Substitutions in a minibinder against MobC

The target was the plasmid mobilization relaxosome protein MobC from Varibaculum.

Target sequence: MSRRQPNARGSYTRVVKAKVTESDYEKITSAASRAGMSIAAWIVKRAATDPEVLQTIDVEGLAEAVTQLRIQQRTLAGMATNLNQLAHWANANENFPATAIQFTQVIDTQRQRCAEVVDALRELLP

Starting binder: MFREELEEVIEILERFEDGYDEFPDKIKDVKDSDDKEEKIKFLKELIKFLKDSGKDIEELIEILE

Computed backbone of the complex, before any changes:
Amino acid sequence: MSRRQPNARGSYTRVVKAKVTESDYEKITSAASRAGMSIAAWIVKRAATDPEVLQTIDVEGLAEAVTQLRIQQRTLAGMATNLNQLAHWANANENFPATAIQFTQVIDTQRQRCAEVVDALRELLP
Amino acid sequence: MFREELEEVIEILERFEDGYDEFPDKIKDVKDSDDKEEKIKFLKELIKFLKDSGKDIEELIEILE
Repeated sequence: MSRRQPNARGSYTRVVKAKVTESDYEKITSAASRAGMSIAAWIVKRAATDPEVLQTIDVEGLAEAVTQLRIQQRTLAGMATNLNQLAHWANANENFPATAIQFTQVIDTQRQRCAEVVDALRELLP
Repeated sequence: MFREELEEVIEILERFEDGYDEFPDKIKDVKDSDDKEEKIKFLKELIKFLKDSGKDIEELIEILE
């Protein structure tokens, strides 16, 4: 080899051997099974994957979760401002605004967004 | 991997999920109540919950960024 081997060849004709602890073997086997791959294929894919691509995948999932939380934050801030105005009206008139039923749908939408963010974050956990 | 931080954010969001689930039913119950003081008290509680949630969500974003 006249240089470091940066690129994969077309066939897998070389063998790499490694000894692992029982604990690591269990983790590797479990990860390969979840991916629907053989242990060997999973190891090669993991080791050969560009670290920048792996970081991009993690970043994309995390960035989407953050985007959803920012949307929720803006929605909550806008809704709370409107509710402050309605609270002042309600105090002055000693009554509950008839439009309060509209908040049920907005609140349910925020509940659903929380659930979706939770699901997305759980997918980032090992 | 930031497992502990992700788990903390998830737990806090699940508590928000529970709170958001309670308010639609309470709005329906309070809307038709004859007790004006209870109606105004509930409206103030809802505003406080929404404001606190917004502040807490800002903190969750900072953890994740």

Every structure and outcome here was computed by a prediction model, and none was measured in an assay.

Computationally, the variant carrying I47→D bound less well than the starting design. On the binder's second helix, I47 had rested against the target's L83 and N84. Aspartate kept only L83, and binder L13 lost target L69. A short, charged side chain probably suited the leucine surface poorly. The starting sequence remained the working design.

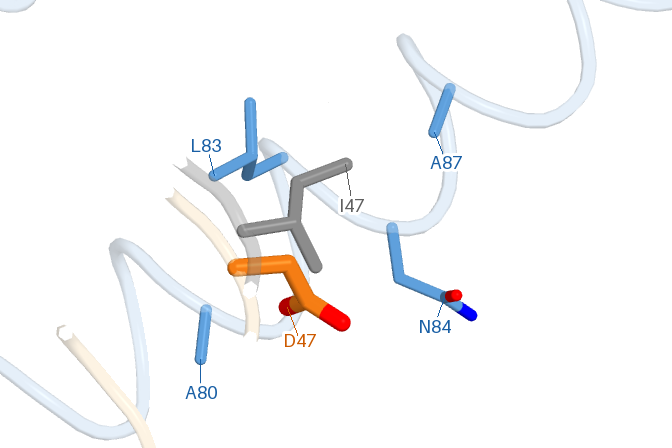
I47→D, with the old side chain in gray, the new one in orange, and target A80, L83, N84 and A87 in blue. Dashes in these pictures mark polar contacts in a single prediction; only those that persist from model to model count as bonds in the text.

Predicted binding after I47→L + S53→A was about the same, so neither was kept. Leucine held target L83 and traded N84 for A80, apparently a fair hydrophobic exchange. Binder position 53 only grazed target L76, as either serine or alanine.

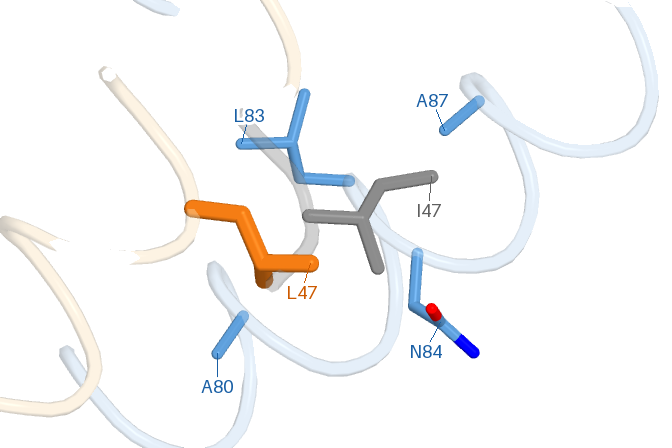
I47→L beside target A80, L83, N84 and A87.

According to the model, I27→Q + I40→S likely weakened binding greatly, and the variant could not be placed with confidence. I27, on the first helix, had met target I101 and T104, while I40, on the second, had met target A90. Making both polar presumably removed useful hydrophobic contact, though neither can be blamed alone.

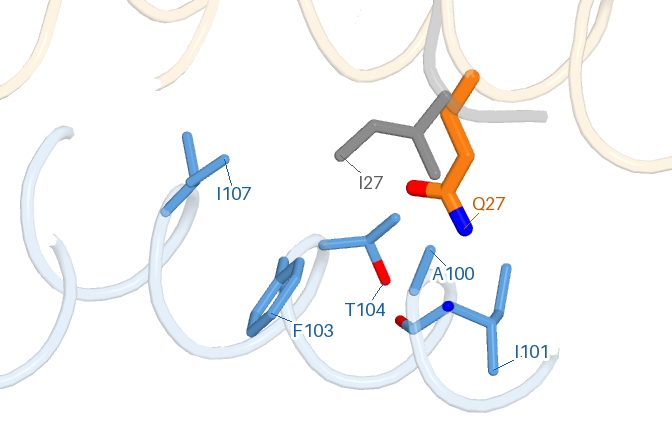
I27→Q laid onto the earlier design's pose, near target I101 and T104.

The L13→V variant was predicted to be a far worse binder than the working design, again without a reliable placement. From the first helix, L13 had reached target L69, V117 and V118. Valine is also hydrophobic, so its shorter reach or its branching near the backbone was the likely trouble.

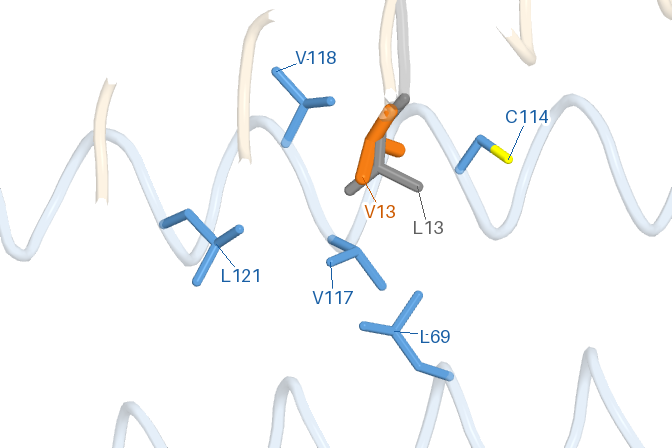
L13→V laid onto the earlier design's pose, near target L69, V117 and V118.

In the computation, K39→Q + I47→L + L50→I bound better, and this variant became the working design. Along the second helix, Q39 kept target F96, L47 added target A80 to L83 and N84, and position 50 shifted from target M79 and L83 to L76, M79 and A80. Binder K36 also gained a hydrogen bond to target N95. A closer fit to this largely nonpolar stretch may explain the gain, but no substitution was isolated.

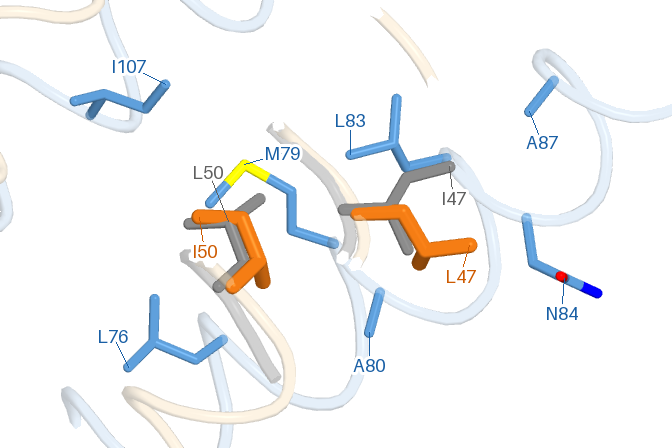
L50→I and I47→L along target L76, M79, A80, L83 and N84.

Modelled binding after E58→M + I61→Q was much weaker. Late in the second helix, methionine made fuller contact with target Q73. Glutamine kept isoleucine's neighbors, target L69 and R70, and hydrogen-bonded to the L69 backbone, but binder Y20 lost its hydrogen bond to target Q72. That loss, or the cost of partly burying an amide, may have outweighed the additions.

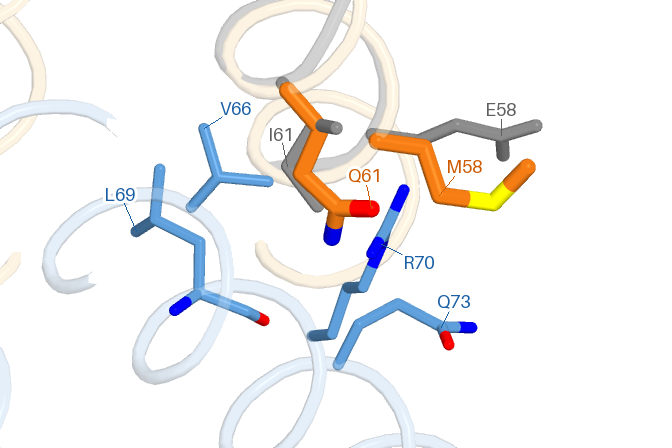
I61→Q and E58→M beside target V66, L69, R70 and Q73.

The model suggested that K51→E + I61→V had little effect, and the pair was not retained. K51 had only skimmed target A80 and N84, and glutamate skimmed A80, so the charge reversal seemed peripheral. Valine preserved the contacts with target L69 and R70, suggesting that a smaller hydrophobe could serve at binder position 61.

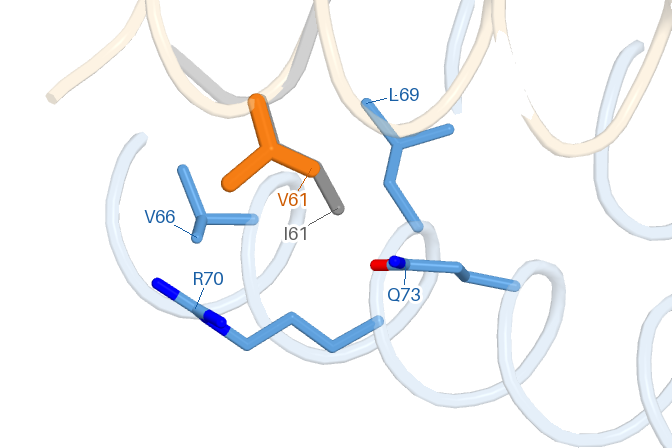
I61→V beside target V66, L69, R70 and Q73.

Against MobC, the M1→L + I50→R + L64→I variant was a far poorer binder in the prediction. Arginine gave up the nonpolar contacts with target L76, M79 and A80, instead hydrogen-bonding to the backbone of L76 and A77 and reaching F103. The binder's previously free first residue met target I57 and L62, while position 64 kept target L62 and V66. Binder Y20 lost its bond to target Q72. A charge in the hydrophobic patch was a plausible cause, though not tested alone.

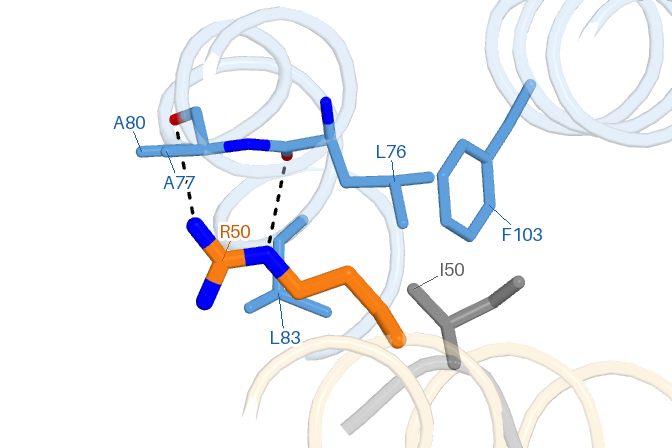
I50→R near target L76, A77 and F103, with the old binder laid onto the new pose.

Computationally, F23→K + L46→M + I50→V compared very unfavorably with the working design. Lysine engaged target I107 more than phenylalanine had, methionine added I107 to its contact with target L83, and valine added L83 to isoleucine's partners. These local gains do not explain the drop. Charge beside I107 may have contributed, as may the lost hydrogen bonds from binder Y20 and K36 to target Q72 and N95.

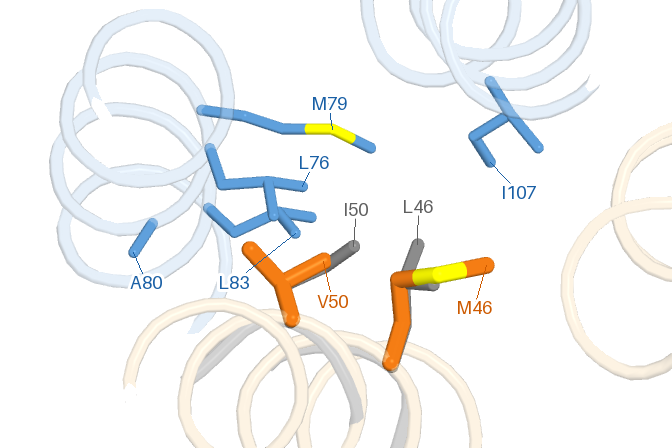
I50→V and L46→M among target L76, M79, A80, L83 and I107.

Expected binding after L6→I was essentially unchanged, and leucine stayed. Early in the first helix, isoleucine kept target L121 and L125 but lost L124. The bond from binder K36 to target N95 also disappeared, which suggested it was dispensable.

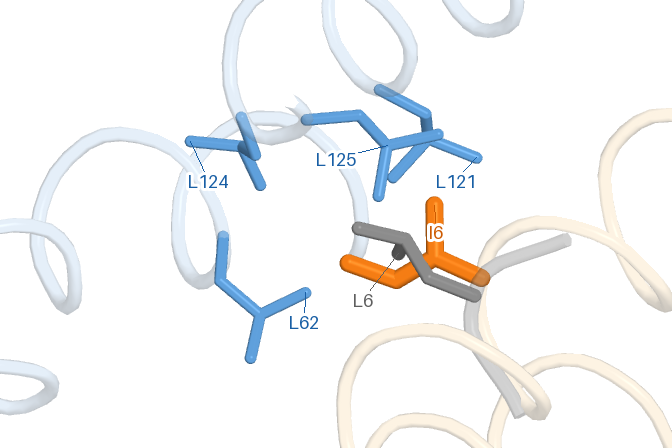
L6→I beside target L62, L121, L124 and L125.

From the model's account, E7→A + I27→H likely diminished binding. Alanine lost the glutamate's contact with target L125. Histidine kept target I101 and T104 and exchanged F103 for F96 and A100. Its polar ring may have suited this mostly hydrophobic patch poorly, but the truncation at binder position 7 could also have mattered.

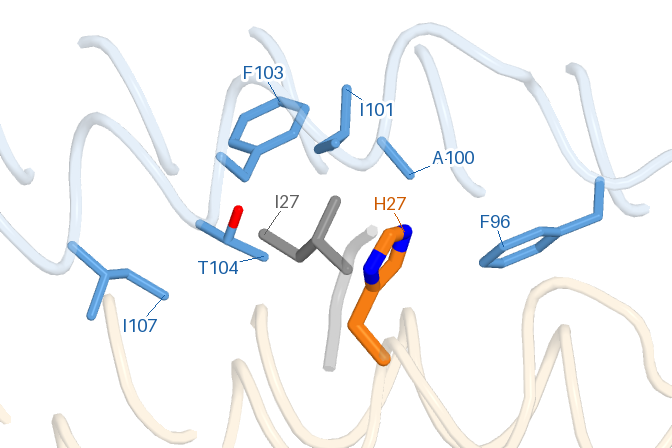
I27→H among target F96, A100, I101, F103 and T104.

The I50→G + S53→K variant was a worse binder than the working design in the model. Glycine left only glancing contact with target L76 and M79, and lysine, like serine, merely brushed L76. Binder Y20 also lost target Q72 and C114. Removing the isoleucine side chain probably left a gap, and glycine may have loosened the helix.

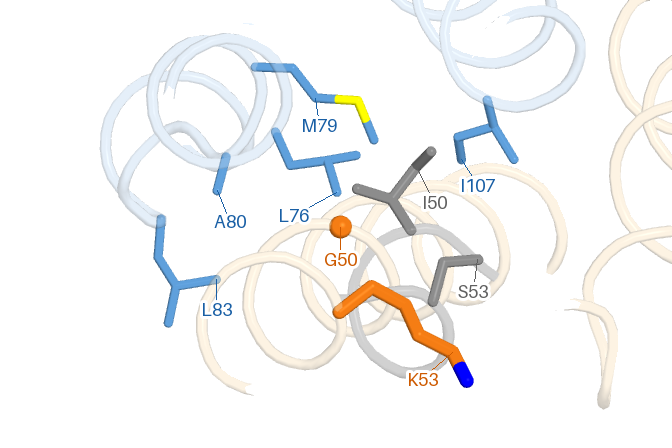
I50→G and S53→K near target L76, M79 and A80.

By computation, the variant with L13→E + I50→V bound far less well, and no dependable complex emerged. Glutamate would put a charge where leucine had met the hydrophobic target residues L69, V117 and V118. That reading fitted the earlier sensitivity of binder position 13, although both variants containing V50 had now fared very poorly.

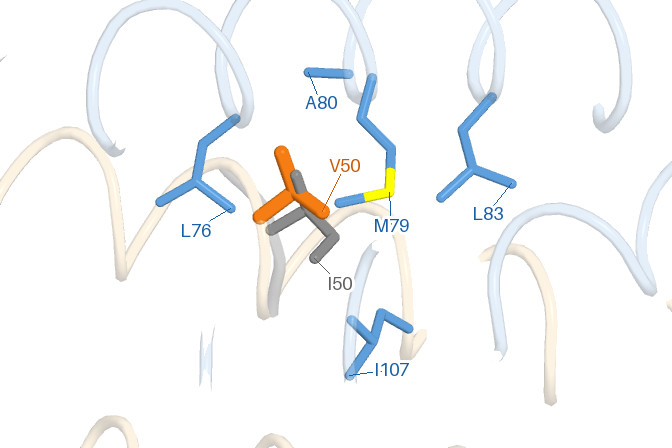
I50→V laid onto the earlier design's pose, near target L76, M79, A80 and L83.

Predicted binding after E7→K + K36→D + Q39→I was comparable, and none was carried forward. Lysine loosened the contact with target L125. Position 36 switched its hydrogen bond from target N95 to the N93 backbone, and isoleucine added target A92 and N93 to F96. This end of the interface seemed to accept more than one arrangement.

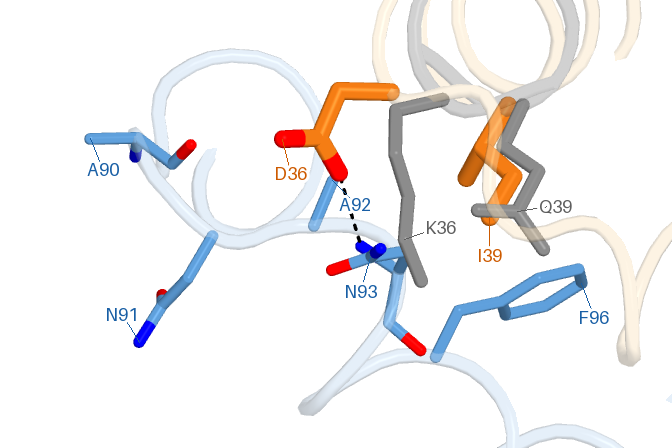
K36→D and Q39→I near target A92, N93 and F96, with the old binder laid onto the new pose.

The model indicated that P24→I likely enhanced binding, and it joined the working design. Proline had touched target T104 and I107, whereas isoleucine touched I107 and D108. Farther away, binder I10 gained target V118. Proline lacks the backbone hydrogen-bond donor a helix uses, so replacing it may have steadied the first helix as well as offering more hydrophobic surface.

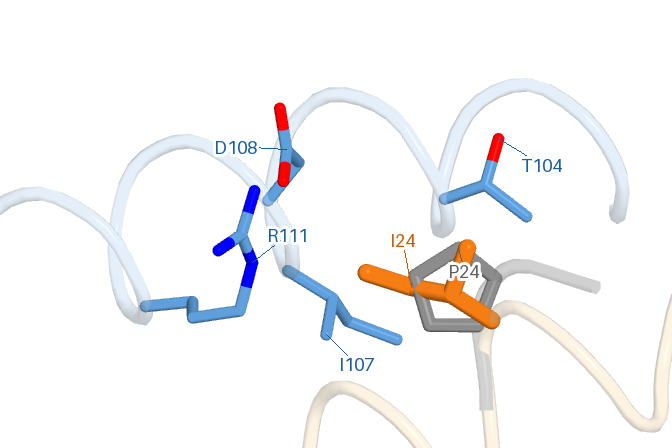
P24→I beside target T104, I107, D108 and R111.

The F16→L + I27→F variant was a better predicted binder and became the working design. Leucine largely withdrew from target C114. Position 27, which by then contacted only target T104, spread across F96, A100 and I101 as well. A large nonpolar ring filling this patch was the likelier explanation, since histidine had reached the same residues in a variant that fared worse, but neither ring was tested alone.

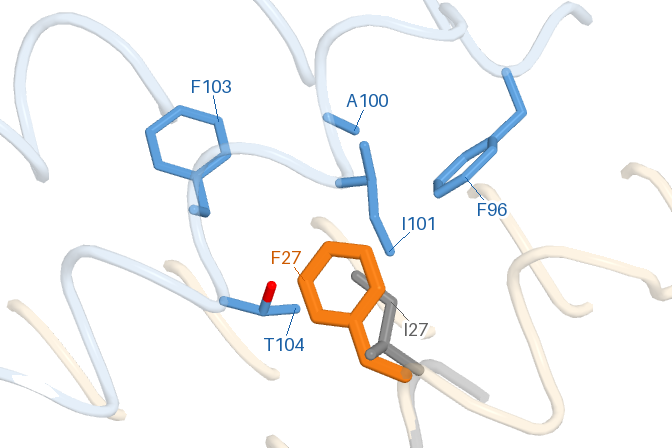
I27→F among target F96, A100, I101, F103 and T104.

Computationally, E17→I + I57→S + E65→Q bound comparably to the working design and was not adopted. I17 kept target C114 and A115 and added R111, but lost glutamate's hydrogen bond to the A115 backbone. S57 gave up target L69 while hydrogen-bonding to Q72, and Q65 lost the terminal salt bridge to target R70. The gains and losses may have cancelled, or each may have been small.

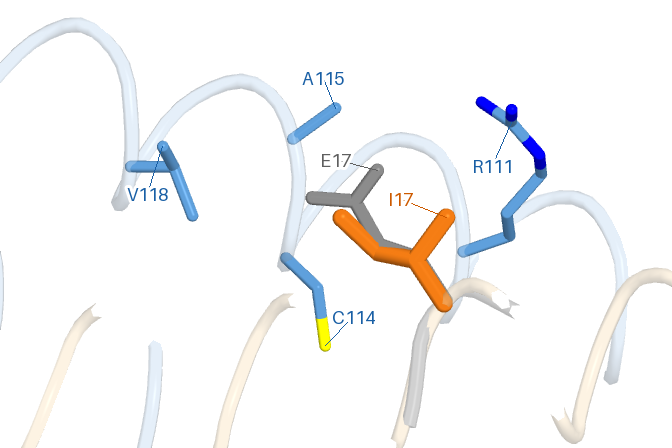
E17→I beside target R111, C114, A115 and V118.

The best design overall carried F16→L + P24→I + I27→F + K39→Q + I47→L + L50→I. It was predicted to bind far better than the start, with a confidently modelled interface.

Final binder: MFREELEEVIEILERLEDGYDEFIDKFKDVKDSDDKEEQIKFLKELLKFIKDSGKDIEELIEILE

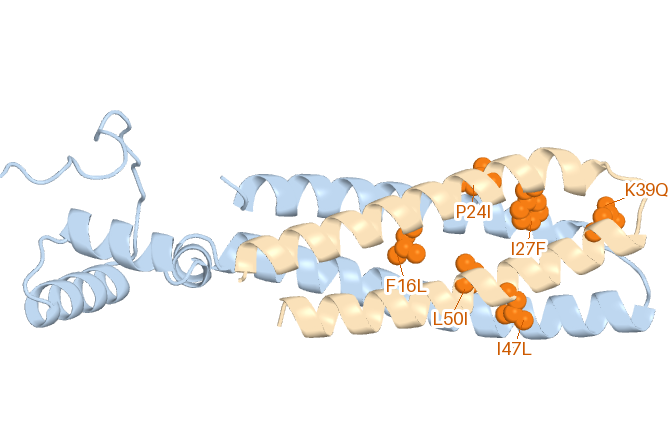
The final complex, with the target in pale blue, the binder in pale orange, and side chains that differ from the start as orange spheres.

The predictions favored two binder helices presenting a long hydrophobic face to MobC. On the first, they preferred leucine at 13 against target V117 and V118, isoleucine over proline at 24 beside target I107, and probably phenylalanine at 27 against target F96, A100, I101 and T104. On the second, they favored L47 and I50, introduced together with Q39, along the target surface from L76 to N84, and accepted isoleucine or valine at 61 against target L69 and R70. The hydrogen bond from binder Y20 to target Q72 looked worth preserving, as its loss accompanied several setbacks, while binder positions 6, 36, 39 and 51 allowed more variety. The clearest thing to avoid was shortening L13 to valine. Combined substitutions also argued against glycine and possibly valine at 50, and, together with I47→D, against charged or polar side chains at binder positions 13, 27, 47, 50 and 61.